The starting design is a 63-residue helical minibinder that rests its second and third helices against a LuxR C-terminal-related transcriptional regulator from Yersinia frederiksenii.

Target sequence: MNILILSKCKLTSFSFECIFNEKFNNSTSINKATIKSHSTINALVKEVSDETKLILIDMTLTSHVGLHAFLKELEKHIRVIILCESNTDSLIFPGMFNAVLYKRSSISNITKTISRVCNINHATHDRDISAIPQLTTREREALKLIMSGLNNKQIAKELSINYKTVSYYRRNICRKYSVNSLNAHYLKSRI

Starting binder sequence: MTKKERLEKYAEEFKKNLEKYADKLSESQKPLYAEIIERLADKGNEDKVVKFIKIFDEEYVDA

The binder's helix 2 runs along target residues S15, C18, I19, E22 and I107, while helix 3 covers the target's K10, L11 and F14. At the start of helix 2, binder S26 and S28 hydrogen-bond to target E85. All structures and binding outcomes here are computed predictions, and none has been measured. Each mutant is built on the baseline, the best design so far, and compared with it.

## Position 51

What does K to R at position 51 do, where the helix 3 lysine lies against target F14? The mutant scores level with the baseline and is not kept. Arginine also rests on F14, probably because both side chains offer the ring a long aliphatic stem.

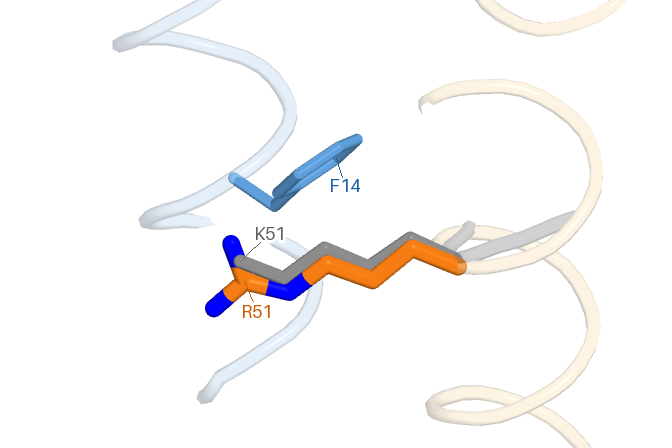
K51R beside target F14, with the old side chain gray, the new one orange and target residues blue. The close-ups each come from a single predicted structure, whose polar contacts are dashed; only those that persist from model to model count as bonds in the text.

## Position 25

Does L to M at position 25 matter, given that this loop leucine has no lasting contact with the target? The mutant scores above the baseline and replaces it. Methionine makes no stable contact either, so the interface does not explain the gain.

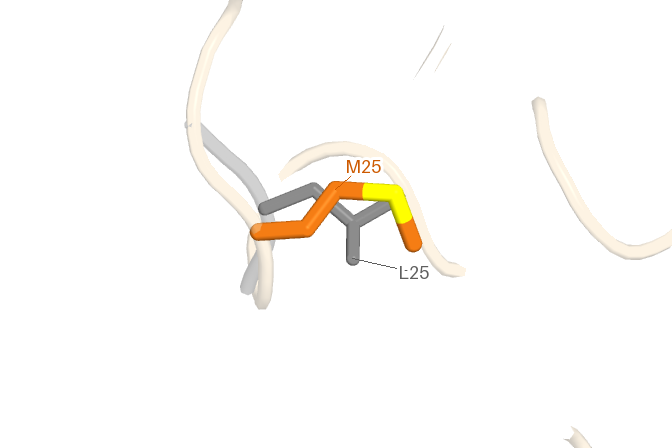
L25M, with no target residue near enough to be drawn.

## Positions 28 and 43

How do S to H at position 28 and K to Y at position 43 fare together? In helix 2, the serine hydrogen-bonds to target E85 and touches K103 and R104, while the lysine forms a salt bridge with target E22.

The pair scores far below the baseline. H28 touches the same residues without the hydrogen bond, and Y43 loses hold of the target. Either lost polar contact could be responsible.

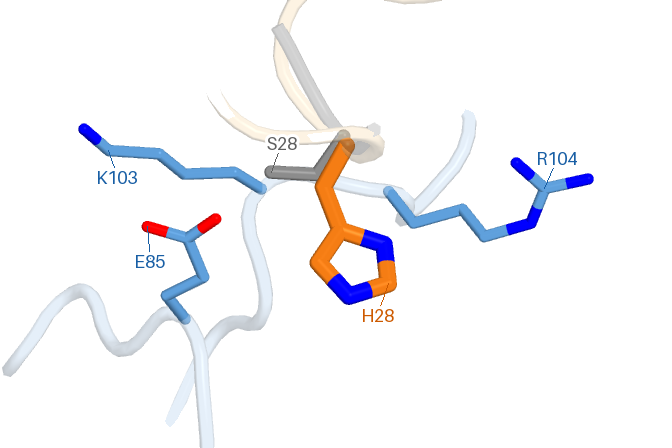
S28H with target E85, K103 and R104.

## Positions 36 and 55

What follows from I to Q at position 36 with I to W at position 55? The first isoleucine meets target S15, I19 and I107, and the second meets K10, L11 and F14.

This mutant scores far below the baseline, and the prediction cannot place it reliably on the target. Added polarity at 36 or bulk at 55 might disrupt the fit, but this result cannot separate them.

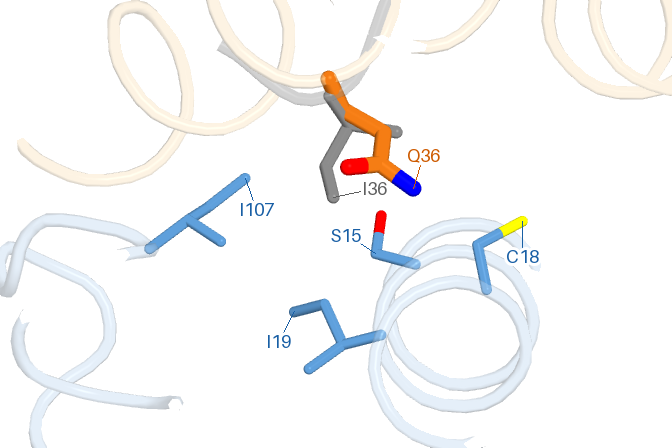
I36Q with target S15, C18, I19 and I107.

## Position 39

What about R to N at position 39, where arginine forms a salt bridge with target E22 and leans on I107? The mutant scores about the same as the baseline, which stays. N39 only grazes I107, and binder E35 gains contact with target S106. The salt bridge appears dispensable.

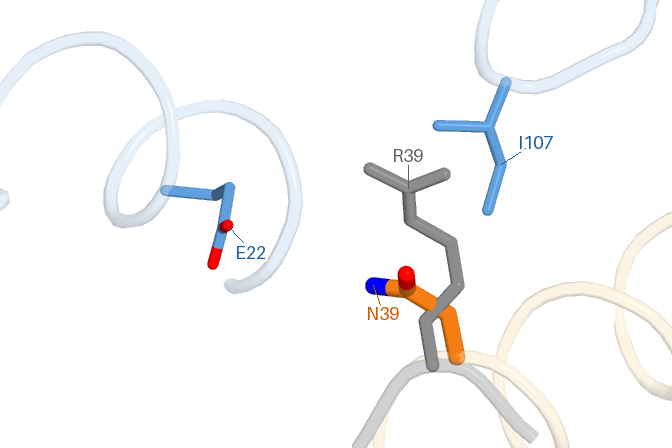
R39N with target E22 and I107.

## Position 35

How does E to Y at position 35 play out? This helix 2 glutamate lies against target I107 and hydrogen-bonds to its backbone.

The result scores below the baseline. Tyrosine still touches I107 but makes no hydrogen bond, and binder I36 and R39 lose contact with that residue. New contacts with target L11, S15 and C18 apparently fail to compensate.

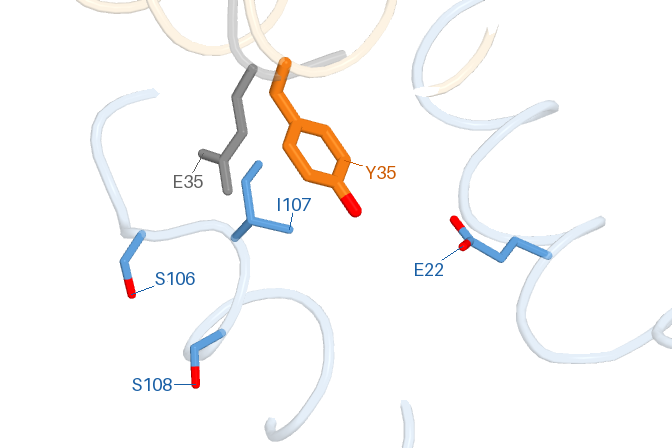
E35Y with target E22, S106, I107 and S108.

## Position 51 again

What happens when K to R at position 51 is repeated, with the lysine still resting on target F14? Again the mutant scores on a par with the baseline and is set aside. Arginine keeps the F14 contact, suggesting that either basic residue serves.

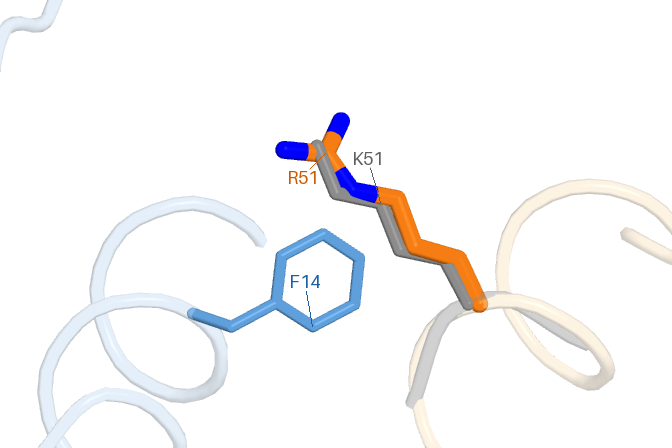
K51R beside target F14.

## Position 36

What does I to Q at position 36 do alone, replacing the isoleucine against target S15, I19 and I107? It scores much like the baseline, which is retained. Glutamine loses I19 but keeps the others and hydrogen-bonds to the S15 backbone, perhaps an even trade. The earlier double mutant's drop therefore probably came from W55, alone or in combination.

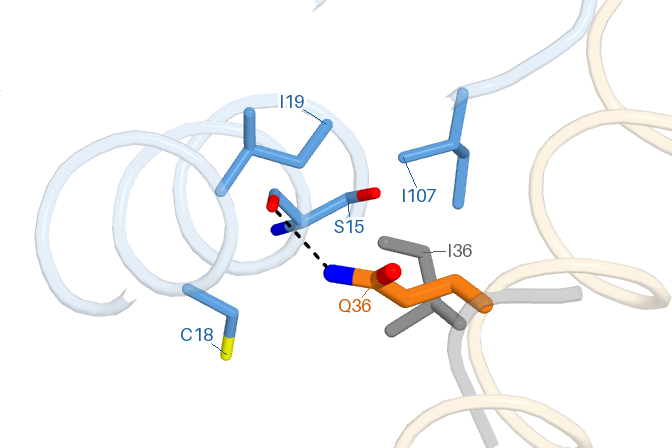
I36Q with target S15, C18, I19 and I107.

## Position 55

How does the binder take I to E at position 55, where helix 3 presses on target K10, L11 and F14? The mutant scores far below the baseline. Glutamate keeps only L11, and binder Y33 loses its hydrogen bond to target T12. A carboxylate likely suits this greasy patch poorly, even with K10 nearby.

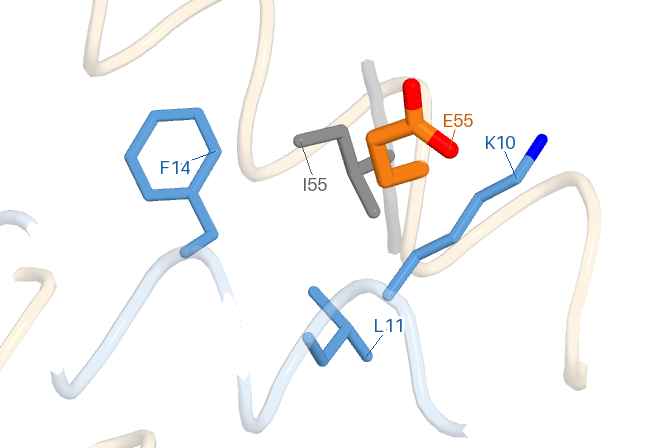
I55E with target K10, L11 and F14.

## Positions 28 and 40

What comes of S to T at position 28 with L to F at position 40? The serine bonds to target E85 beside K103 and R104, and the helix 2 leucine touches target C18.

Together they score far below the baseline. T28 loses the hydrogen bond despite its hydroxyl. F40 reaches F14 as well as C18, while binder K43 leaves target E22. Extra bulk at either site may shift the helix.

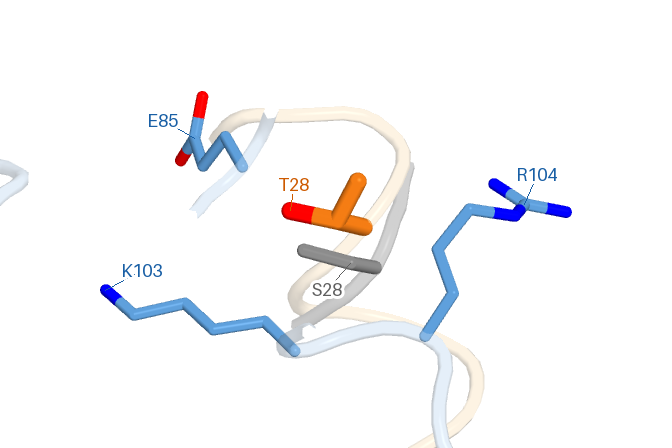
S28T with target E85, K103 and R104.

## Positions 39 and 51

Where do R to K at position 39 and K to M at position 51 lead? The arginine contacts target E22 and I107, and the lysine contacts F14.

The combination scores below the baseline. K39 keeps the salt bridge but loses I107, M51 stays on F14, and binder K43 parts from E22. Since asparagine was tolerated at 39, the lost charge at 51 is a suspect, though neither substitution is isolated.

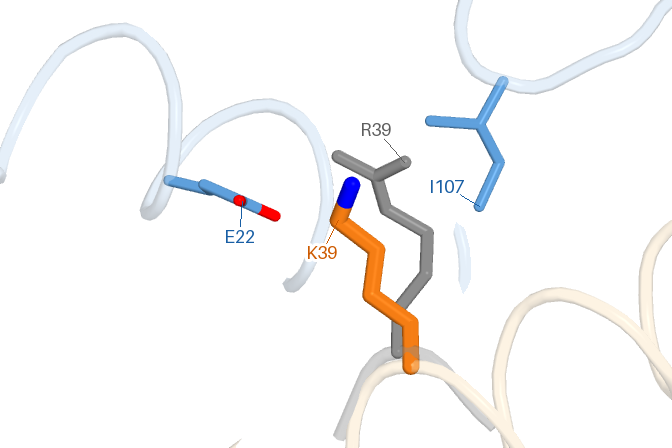
R39K with target E22 and I107.

## Positions 35 and 39

What is the effect of E to V at position 35 with R to Q at position 39? Both original residues touch target I107, with the glutamate bonding to its backbone and the arginine also pairing with E22.

The mutant scores below the baseline. V35 touches I107 without a hydrogen bond, Q39 merely brushes it, and binder I36 and K43 lose I107 and E22 respectively. As with tyrosine, the missing backbone bond is a plausible cause, although Q39 may contribute.

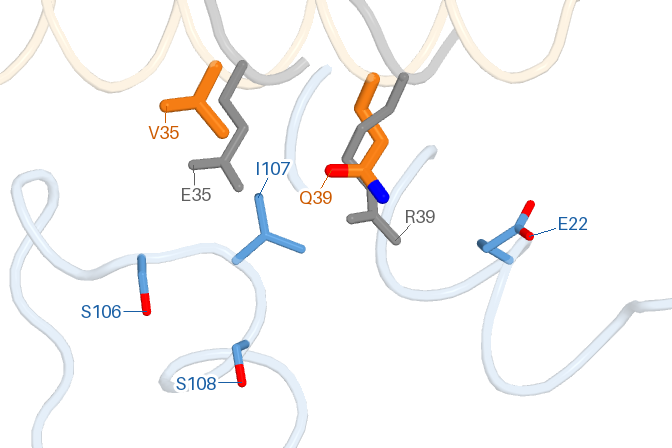
E35V and R39Q with target E22, S106, I107 and S108.

## Position 59

What does E to W at position 59 bring? Near the end of helix 3, this glutamate touches target K10 and hydrogen-bonds to its backbone.

It scores far below the baseline. Tryptophan spreads over target K8, C9 and K10 without that bond. A bulky ring probably fits this lysine-rich edge less well than an acid does.

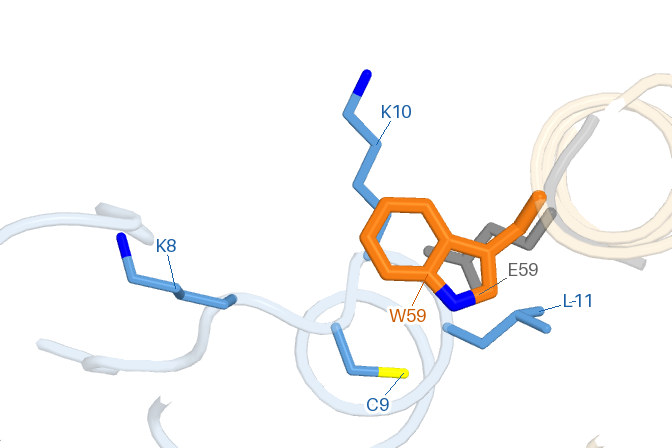
E59W with target K8, C9, K10 and L11.

## Positions 28 and 55

How do S to G at position 28 and I to M at position 55 combine? The serine contacts target E85, K103 and R104, and the isoleucine covers K10, L11 and F14.

The pair scores above the baseline, and both substitutions carry forward. G28 hydrogen-bonds to E85 through its backbone, and M55 keeps the isoleucine's partners. Binder P31, L32 and Y60 gain contact with target R104, S15 and L11 respectively, perhaps reflecting a closer fit.

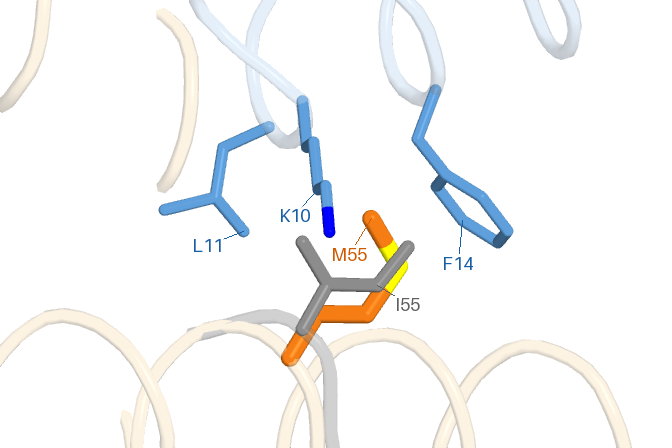
I55M with target K10, L11 and F14.

## Position 55 again

What does M to I at position 55 change, with methionine now on target K10, L11 and F14? The mutant scores about even with the baseline, so M55 stays. Isoleucine meets the same residues, while binder E59 bonds to the K10 backbone and Y60 leaves L11. This points to G28 as the main source of the preceding gain, possibly because it lets helix 2 settle closer.

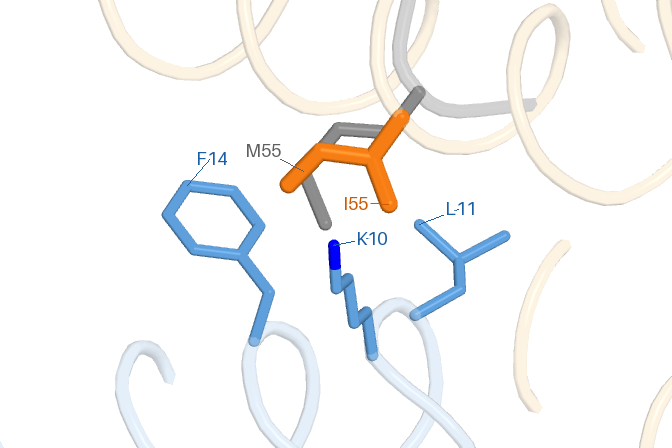
M55I with target K10, L11 and F14.

## Positions 32 and 59

What results from L to I at position 32 with E to R at position 59? The helix 2 leucine touches target S15, and the glutamate now touches L11.

This mutant scores below the baseline. I32 moves to target K103 and R59 stays on L11. The hydrogen bonds from binder G28 and E35 vanish, as does P31's contact with R104. Branching at 32 may displace helix 2, or the positive charge at 59 may repel target K10.

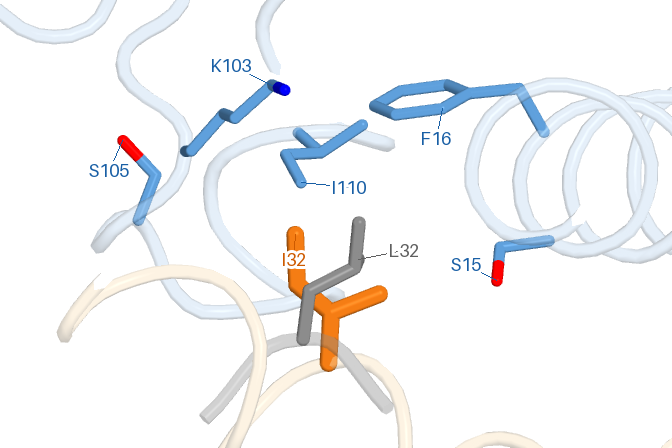
L32I with target S15, F16, K103, S105 and I110.

## The best design

The best design carries L25M, S28G and I55M. It scores far above the start, with a confidently predicted interface.

Final binder sequence: MTKKERLEKYAEEFKKNLEKYADKMSEGQKPLYAEIIERLADKGNEDKVVKFIKMFDEEYVDA

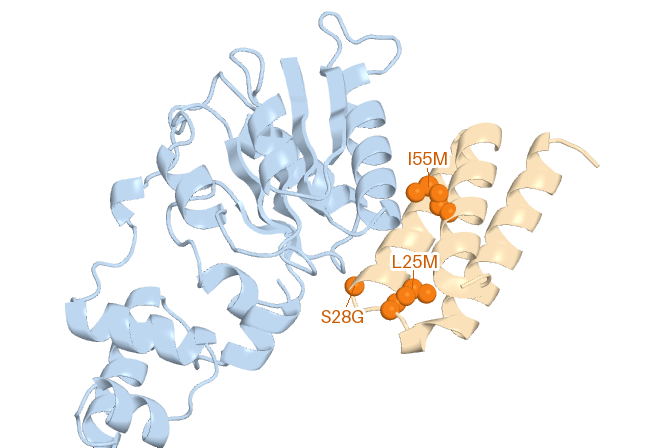
The final complex, with the target pale blue, the binder pale orange and the changed side chains as orange spheres.

## What this target wants

The predictions favor hydrophobic cover for target L11 and F14, supplied by binder Y33, F52, F56 and a methionine or isoleucine at 55. They also favor a very small residue at 28, preferably glycine, bonding to target E85, and a glutamate at 35 bonding to the I107 backbone. Methionine at 25 helps for unexplained reasons.

There is latitude at binder positions 36 (isoleucine or glutamine), 39 (arginine or asparagine) and 51 (lysine or arginine). The predictions argue against glutamate at 55, tyrosine at 35 and tryptophan at 59. Larger residues at 28, 40 and 55, and changes to L32 or K43, also look risky, though these were tested only in pairs.